Q: A phenylalanine on one strand, beside a helical face, marks this site on an ArsR family transcriptional regulator.

The target sequence is MIVVPDKTMKLKYSIIGAGSRILKELDTPQTVSSLWEKVRHSDEVGTFDKYVLILDFLYALGLIEFKEGLLKKVNKNDKEGQMR

The starting nanobody, numbered sequentially along its chain, is EVQLVESGGGLVQPGGSLRLSCAASGFTISSAIMAWFRQAPGKEREFVAESSSGEPPYYGASVVGRFTMSRDDSKNTVYLQMNSLRAEDTAVYYCAALQFSRRILFLLYWGQGTLVTVSS

A model of the two together, with the target as the first chain:
Amino acid sequence: MIVVPDKTMKLKYSIIGAGSRILKELDTPQTVSSLWEKVRHSDEVGTFDKYVLILDFLYALGLIEFKEGLLKKVNKNDKEGQMR
Amino acid sequence: EVQLVESGGGLVQPGGSLRLSCAASGFTISSAIMAWFRQAPGKEREFVAESSSGEPPYYGASVVGRFTMSRDDSKNTVYLQMNSLRAEDTAVYYCAALQFSRRILFLLYWGQGTLVTVSS
């Protein structure tokens, strides 16, 4: 069993933490900028560039959608398994 | 090719006003989220304002009430009207565009920046 404490593991957890923070804030649909202002002080989110990449990551995972100018969390109970 | 070109920066006294422009080419601004950011020397890039089609502009807390973002679709250009300028508004101002893509959500583009100096 190998214990590997390195910066790569911290970065991974930071990205996962940032995604989790963003999903919590999306209990209410909101604009990109409104959400940014709520999460920008979090160490996990960092810069606006990173924030946009995290949004793209969550979208690729099917966890968020963008509709009518608003970011929305995808709820498991509401979906029919439609993923593209 | 997507390009964003900022202009209108310059030297201004505290309390003064400036209007910045960002001319976009390679896409139509009505199909993107348009934004202004700024970066002071030695600091991280700071959100200033956002405009989306059909939505009121959204502003950063440090500029709300003093700055107004607007657009002219016929010129494919967004503007930032900056009033009641303060020394801490000194920065390079960047235009940004988030272009929608159904495949990956957003493509982020930055302009080259225009310098605003607020000094006596």
């Amino acid at each position: 069993m190998i214990v590997v404490p390195d910066k790569t593991m911290k970065l991974k957890y930071s990205i996962i933490g940032a995604g989790s923070r963003i999903l919590k804030e999306l209990d209410t649909p909101q604009t990109v900028s409104s959400l940014w202002e709520k999460v920008r002080h979090s160490d996990e989110v960092g810069t606006f560039d990173k924030y946009v990449l995290i949004l793209d990551f969550l979208y690729a995972l099917g966890l968020i959608e963008f509709k009518e100018g608003l970011l929305k969390k995808v709820n498991k109970n509401d979906k029919e398994g439609q993923m593209r | 090719e997507v390009q964003l070109v900022e202009s209108g920066g310059g030297l201004v006294q505290p309390g003064g006003s400036l209007r910045l422009s960002c001319a976009a080419s390679g896409f139509t601004i009505s199909s993107a989220i348009m934004a202004w950011f700024r970066q002071a020397p030695g600091k991280e890039r700071e959100f200033v304002a956002e405009s989306s089609s059909g939505e009121p502009p959204y502003y950063g807390a440090s500029v709300v009430g003093r700055f107004t973002m607007s657009r002219d679709d016929s010129k494919n250009t967004v503007y930032l009207q900056m009033n009641s300028l303060r020394a801490e508004d000194t920065a390079v101002y960047y235009c940004a565009a988030l272009q929608f893509s159904r495949r990956i959500l957003f493509l982020l583009y930055w302009g080259q920046g225009t310098l605003v100096t607020v000094s006596s």

How should I read the results?

A: Every structure and binding effect here, however believable, is computed rather than measured. Each round changes the current lead, the best nanobody so far.

Q: Assume Phe100Arg is introduced in CDR3. Is binding predicted to drop?

A: No, it is predicted to stay about level. Either side chain rests on the target's Phe66. The loop gains a backbone hydrogen bond to target Asp56 and loses one to Tyr59, perhaps an even trade. Phe100 stays.

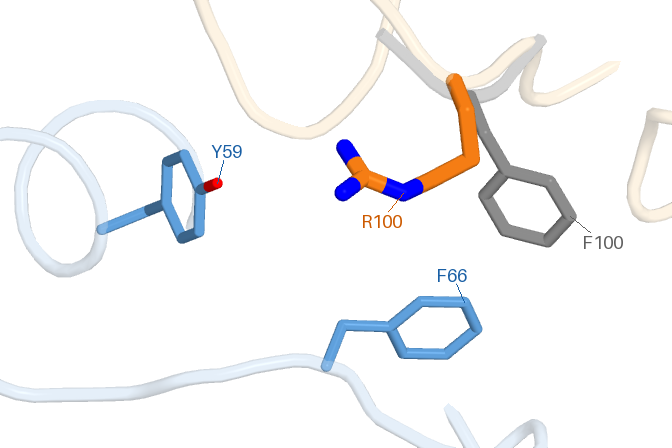
Phe100Arg near target Tyr59 and Phe66, with the old side chain gray, the new one orange and target residues blue. Throughout, dashed lines are the polar contacts of just the one model drawn; a bond that most other predictions lack is treated as absent in the text.

Q: Is the CDR3 variant Leu98Thr predicted to bind more strongly?

A: No, it appears to bind far more weakly, with no reliable pose. Leucine lies against the target's Phe48, and threonine is probably too short and polar to cover that ring.

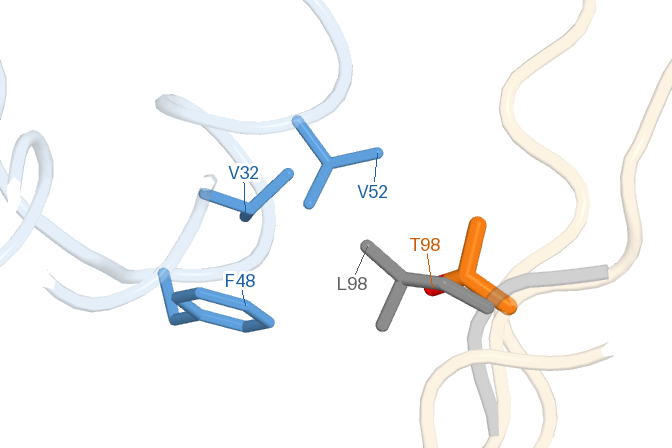
Leu98Thr overlaid on the lead's pose, with target Val32, Phe48 and Val52.

Q: What happens if we go with Ser52Tyr in CDR2?

A: Predicted binding improves. Serine makes no lasting contact, whereas tyrosine reaches the target's Phe66 and Gly69, plausibly covering bare surface. Binder Phe106 also picks up target Leu71. This becomes the current lead.

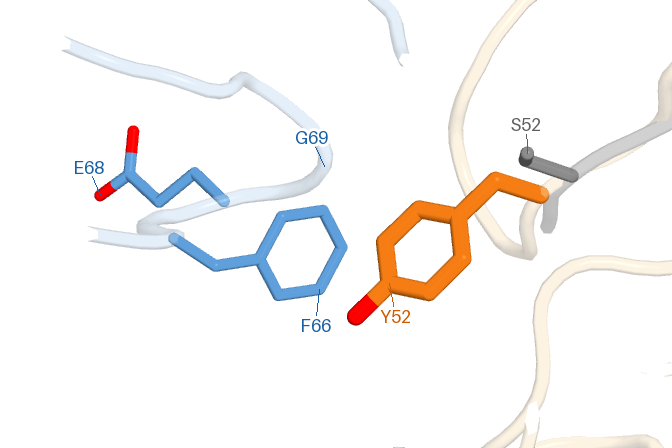
Ser52Tyr with target Phe66, Glu68 and Gly69.

Q: State whether Leu108Tyr in CDR3 is favourable or unfavourable.

A: Strongly unfavourable for predicted binding, and no convincing pose emerges. Leucine nestles against the target's Phe48, Asp49 and Val52, where a long, rigid ring may not fit.

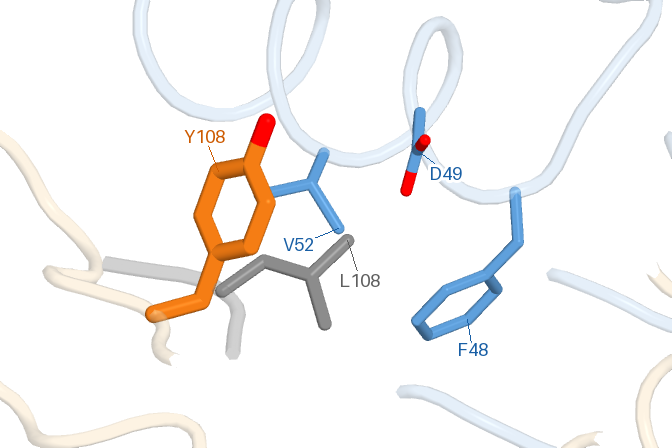
Leu108Tyr with target Phe48, Asp49 and Val52.

Q: Assume Ile33Phe in CDR1 and Phe106Arg in CDR3 come together. Is binding predicted to drop?

A: Yes, steeply, leaving no dependable pose. Both original residues touch the target's Val32 and Phe66, and Phe106 also meets Leu55 and Leu71. Extra bulk or buried charge could upset this hydrophobic patch, but the pair cannot tell us which.

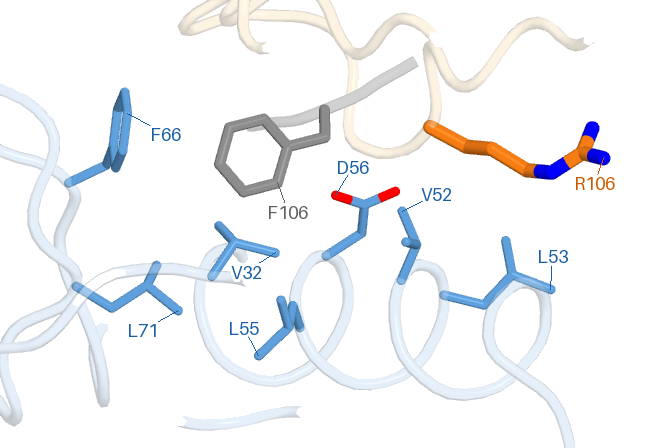
Phe106Arg overlaid on the lead's pose, with target Val32, Leu55, Phe66 and Leu71.

Q: Is Leu105Ile, in CDR3, predicted to bind more strongly?

A: No, it appears weaker. Isoleucine keeps the target's Tyr59 and Phe66 but loses Leu55 and Asp56, and binder Arg102 loses its backbone hydrogen bond to Tyr59. Branching nearer the backbone seems to spoil the fit.

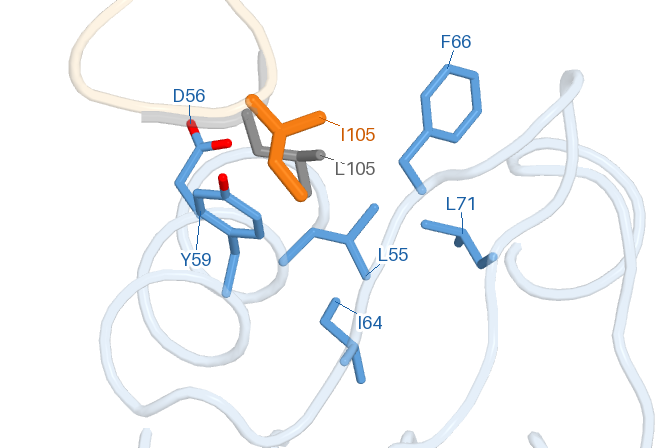
Leu105Ile with target Leu55, Asp56, Tyr59 and Phe66.

Q: What happens with Phe106Glu?

A: Predicted binding gets much weaker, and the model cannot place the nanobody confidently. A carboxylate would replace the ring among hydrophobic residues and near the target's Asp56, probably adding repulsion to the cost of burying a charge.

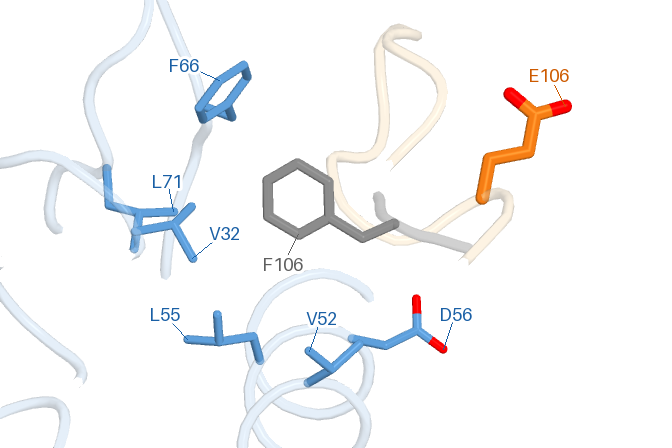
Phe106Glu with target Val32, Leu55, Asp56 and Phe66.

Q: Is Phe106Leu favourable or unfavourable?

A: Very unfavourable in the prediction. The backbone hydrogen bond to target Asp56 survives, but leucine touches Val52 in place of Val32, Leu55, Phe66 and Leu71. Hydrophobicity alone seems insufficient without the ring's reach.

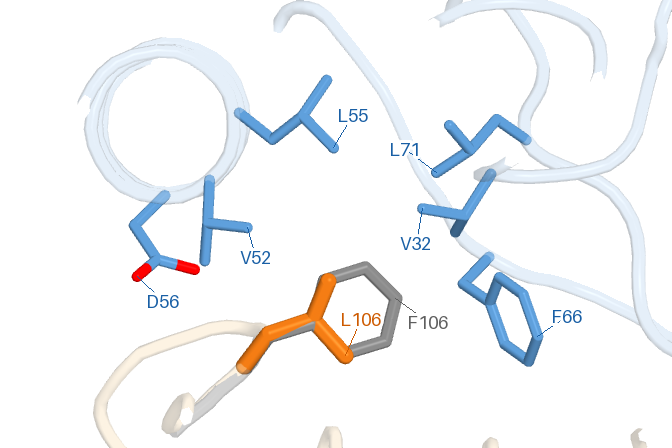
Phe106Leu with target Val32, Val52, Leu55 and Phe66.

Q: Assume Leu108Phe is introduced. Is binding predicted to drop?

A: Yes, it is. Phenylalanine meets the same target residues as leucine, Phe48, Asp49 and Val52, so the contacts don't explain the loss. Given the tyrosine result, a ring may simply sit awkwardly here.

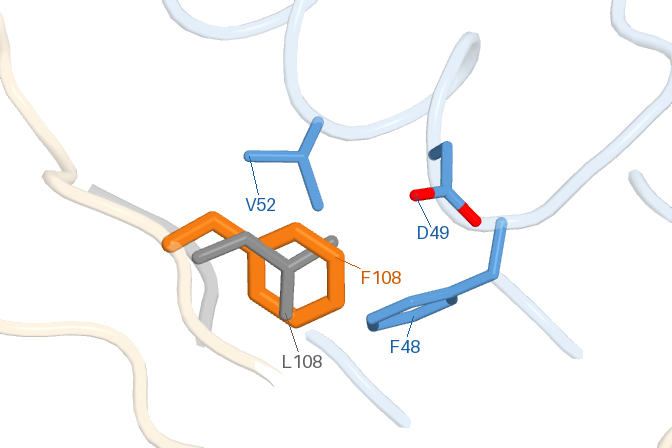
Leu108Phe with target Phe48, Asp49 and Val52.

Q: Is the CDR3 variant Arg103Gln predicted to bind more strongly?

A: No, it appears comparable. Both residues only graze the target's Tyr59, so the charge probably matters little. The current lead keeps arginine.

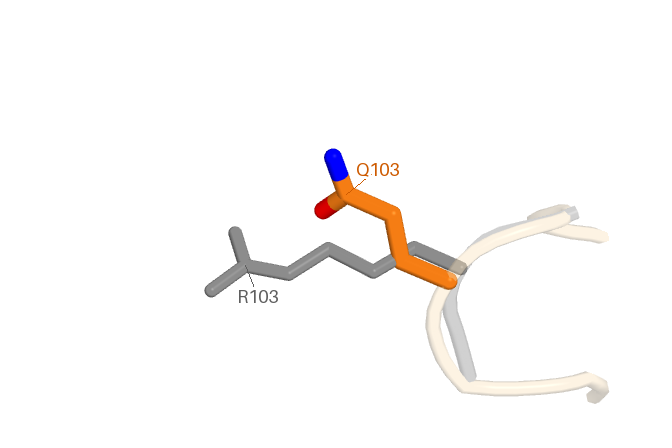
Arg103Gln, with no target residue near enough to draw.

Q: What happens if we choose Phe106Met?

A: Predicted binding weakens. Methionine retains the target's Val32 and Leu55 and the backbone bond to Asp56, but misses Phe66 and Leu71. Its flexible chain seems to fill only part of the ring's space.

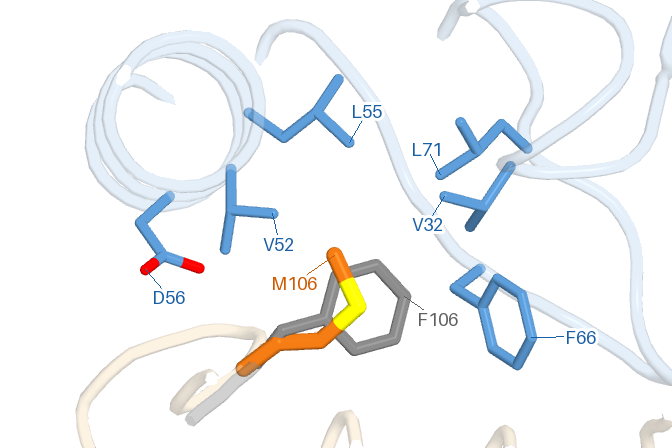
Phe106Met with target Val32, Leu55, Phe66 and Leu71.

Q: State whether Glu50Thr in CDR2 helps or harms binding.

A: It is predicted to do great harm, with no trustworthy pose. Glutamate hydrogen-bonds to both the backbone and side chain of the target's Ser33. Threonine is uncharged and likely too short to do the same.

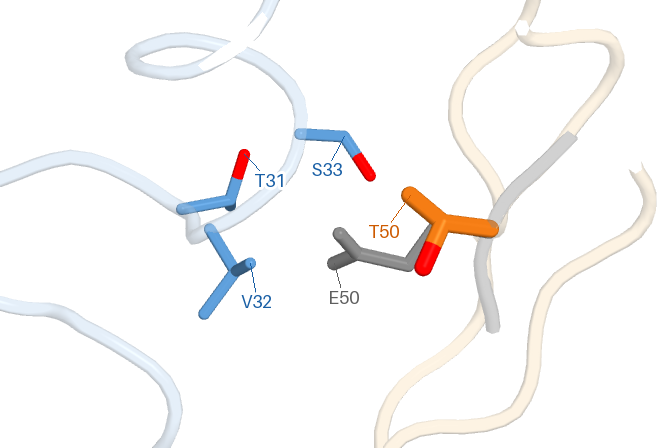
Glu50Thr overlaid on the lead's pose, with target Thr31, Val32 and Ser33.

Q: Assume Leu105Ser is introduced. Is binding predicted to drop?

A: Yes, sharply, and the pose becomes uncertain. Leucine fits among the target's Leu55, Asp56, Tyr59 and Phe66, a space that small, polar serine would presumably leave unfilled.

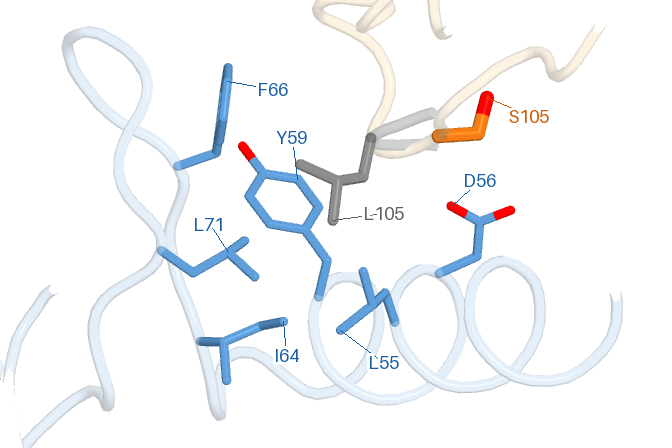
Leu105Ser with target Leu55, Asp56, Tyr59 and Phe66.

Q: Is Tyr52Lys together with Leu108Met predicted to bind more strongly?

A: No, far more weakly, without a reliable pose. Lysine removes the ring lying on target Phe66 and Gly69, while methionine alters the shape facing Phe48, Asp49 and Val52. Either or both could be responsible.

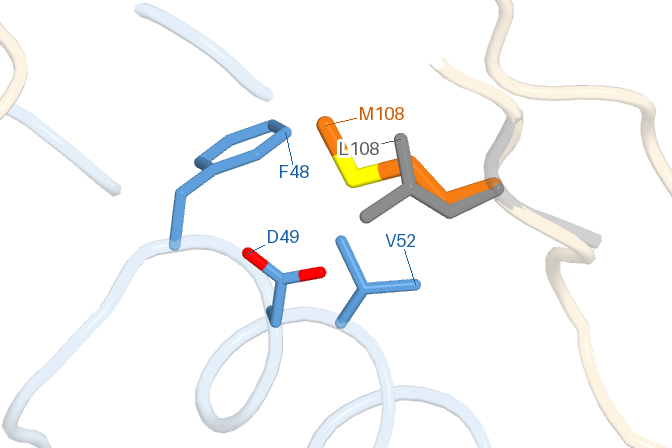
Leu108Met overlaid on the lead's pose, with target Phe48, Asp49 and Val52.

Q: What happens if we go with Gln99Glu and Arg102Pro in CDR3?

A: Predicted binding improves, though the contacts don't show why. Position 99 has no stable target contact either way, and proline preserves the backbone hydrogen bond to target Tyr59. It might stiffen the loop, but neither change can be credited alone. Both join the current lead.

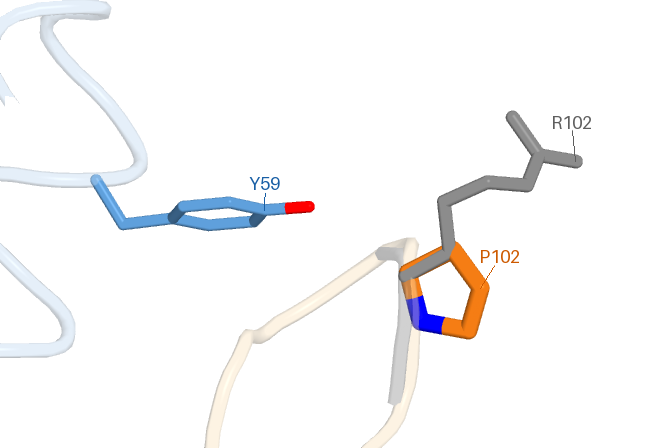
Arg102Pro with target Tyr59.

Q: Is Phe106Tyr favourable or unfavourable?

A: Highly unfavourable for predicted binding, with no convincing pose. The only addition is a hydroxyl, which may lack room or a hydrogen-bond partner among the target's Val32, Leu55, Phe66 and Leu71.

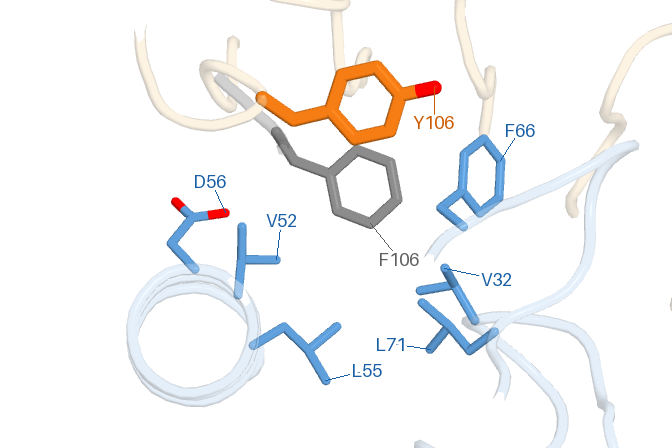
Phe106Tyr overlaid on the lead's pose, with target Val32, Leu55, Phe66 and Leu71.

Q: Assume Glu55Arg is introduced in CDR2. Is binding predicted to drop?

A: No, it is predicted to rise. Glutamate only brushes the target's Glu68, while arginine lies along Gly69 and Leu70. Longer reach and the removal of a like charge near Glu68 may both help. The current lead takes this change.

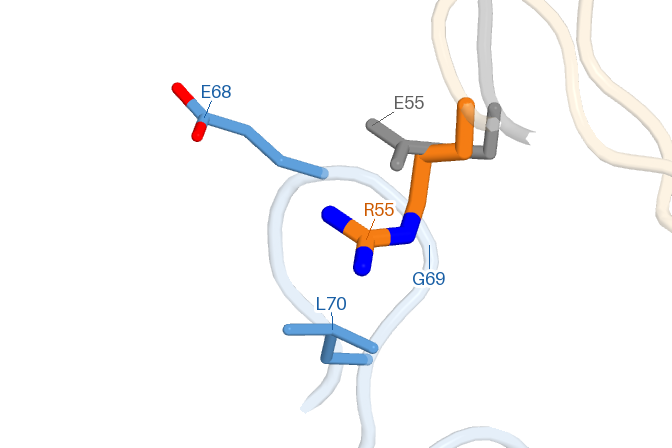
Glu55Arg with target Glu68, Gly69 and Leu70.

Q: Is the Phe106Ile variant predicted to bind more strongly?

A: No, it appears weaker. Isoleucine keeps target Leu55 and the Asp56 backbone bond, but trades Val32, Phe66 and Leu71 for Val52 and Tyr59. Binder Phe100 picks up Val32 and Leu71, perhaps partly compensating, while Pro102 loses its hydrogen bond to target Tyr59.

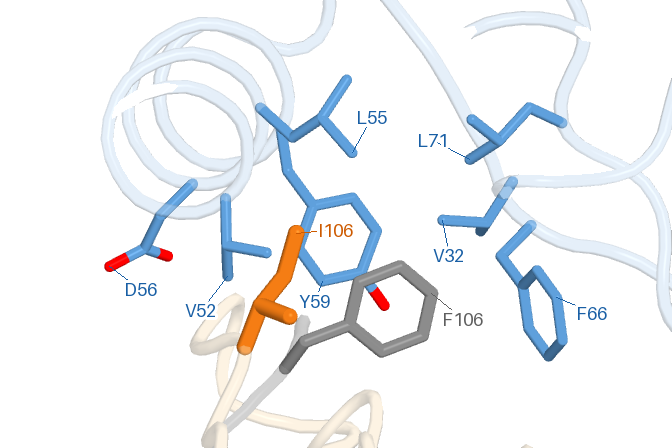
Phe106Ile with target Val32, Val52, Leu55, Tyr59 and Phe66.

Q: What happens with Ser101Ile in CDR3?

A: Nothing really; predicted binding is roughly unchanged. Serine scarcely meets the target's Tyr59 and isoleucine finds no regular partner, so the added hydrophobic surface seems unused. Serine stays.

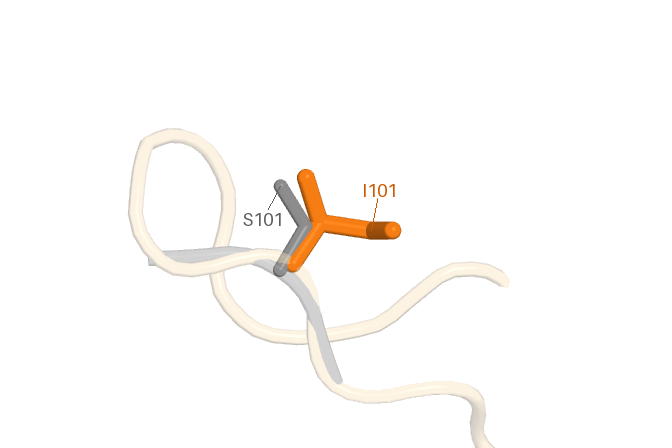
Ser101Ile, with no target residue near enough to draw.

Q: Which design comes out best?

A: The one carrying Ser52Tyr, Glu55Arg, Gln99Glu and Arg102Pro. It is predicted to bind far better than the start, with a confidently modelled interface.

Its sequence is EVQLVESGGGLVQPGGSLRLSCAASGFTISSAIMAWFRQAPGKEREFVAESYSGRPPYYGASVVGRFTMSRDDSKNTVYLQMNSLRAEDTAVYYCAALEFSPRILFLLYWGQGTLVTVSS

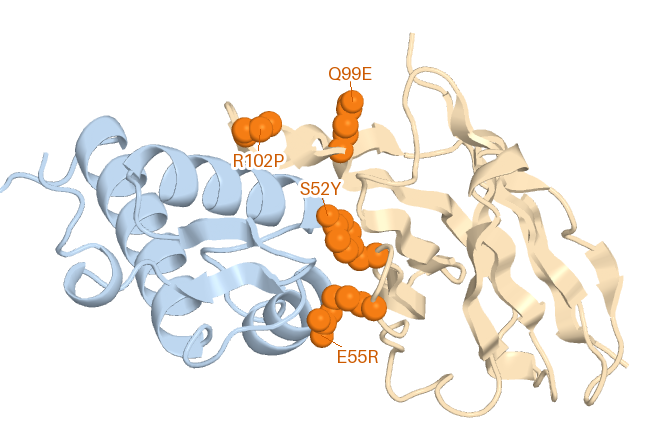
The final complex, with the target pale blue, the binder pale orange and changed side chains as orange spheres.

Q: What does this target want from a binder?

A: The predictions favour closely fitted hydrophobic side chains in CDR3. Phenylalanine at 106 spans the target's Val32, Leu55, Phe66 and Leu71, and no replacement tried matches it. Leucine is preferred at 105, against target Leu55 and Tyr59, and at 98 and 108, against Phe48, which framework Phe37 and Trp110 also cover.

Around that core, they favour CDR2 glutamate at 50 to hydrogen-bond with target Ser33, tyrosine at 52 over Phe66, and arginine at 55 along Gly69 and Leu70. Binder Glu99 and Pro102 are supported only as a pair, while positions 100, 101 and 103 tolerate the changes tried.

They argue against charge, a hydroxyl or an aliphatic substitute at 106, rings at 108, isoleucine at 105, and short polar residues at 50, 98 or 105.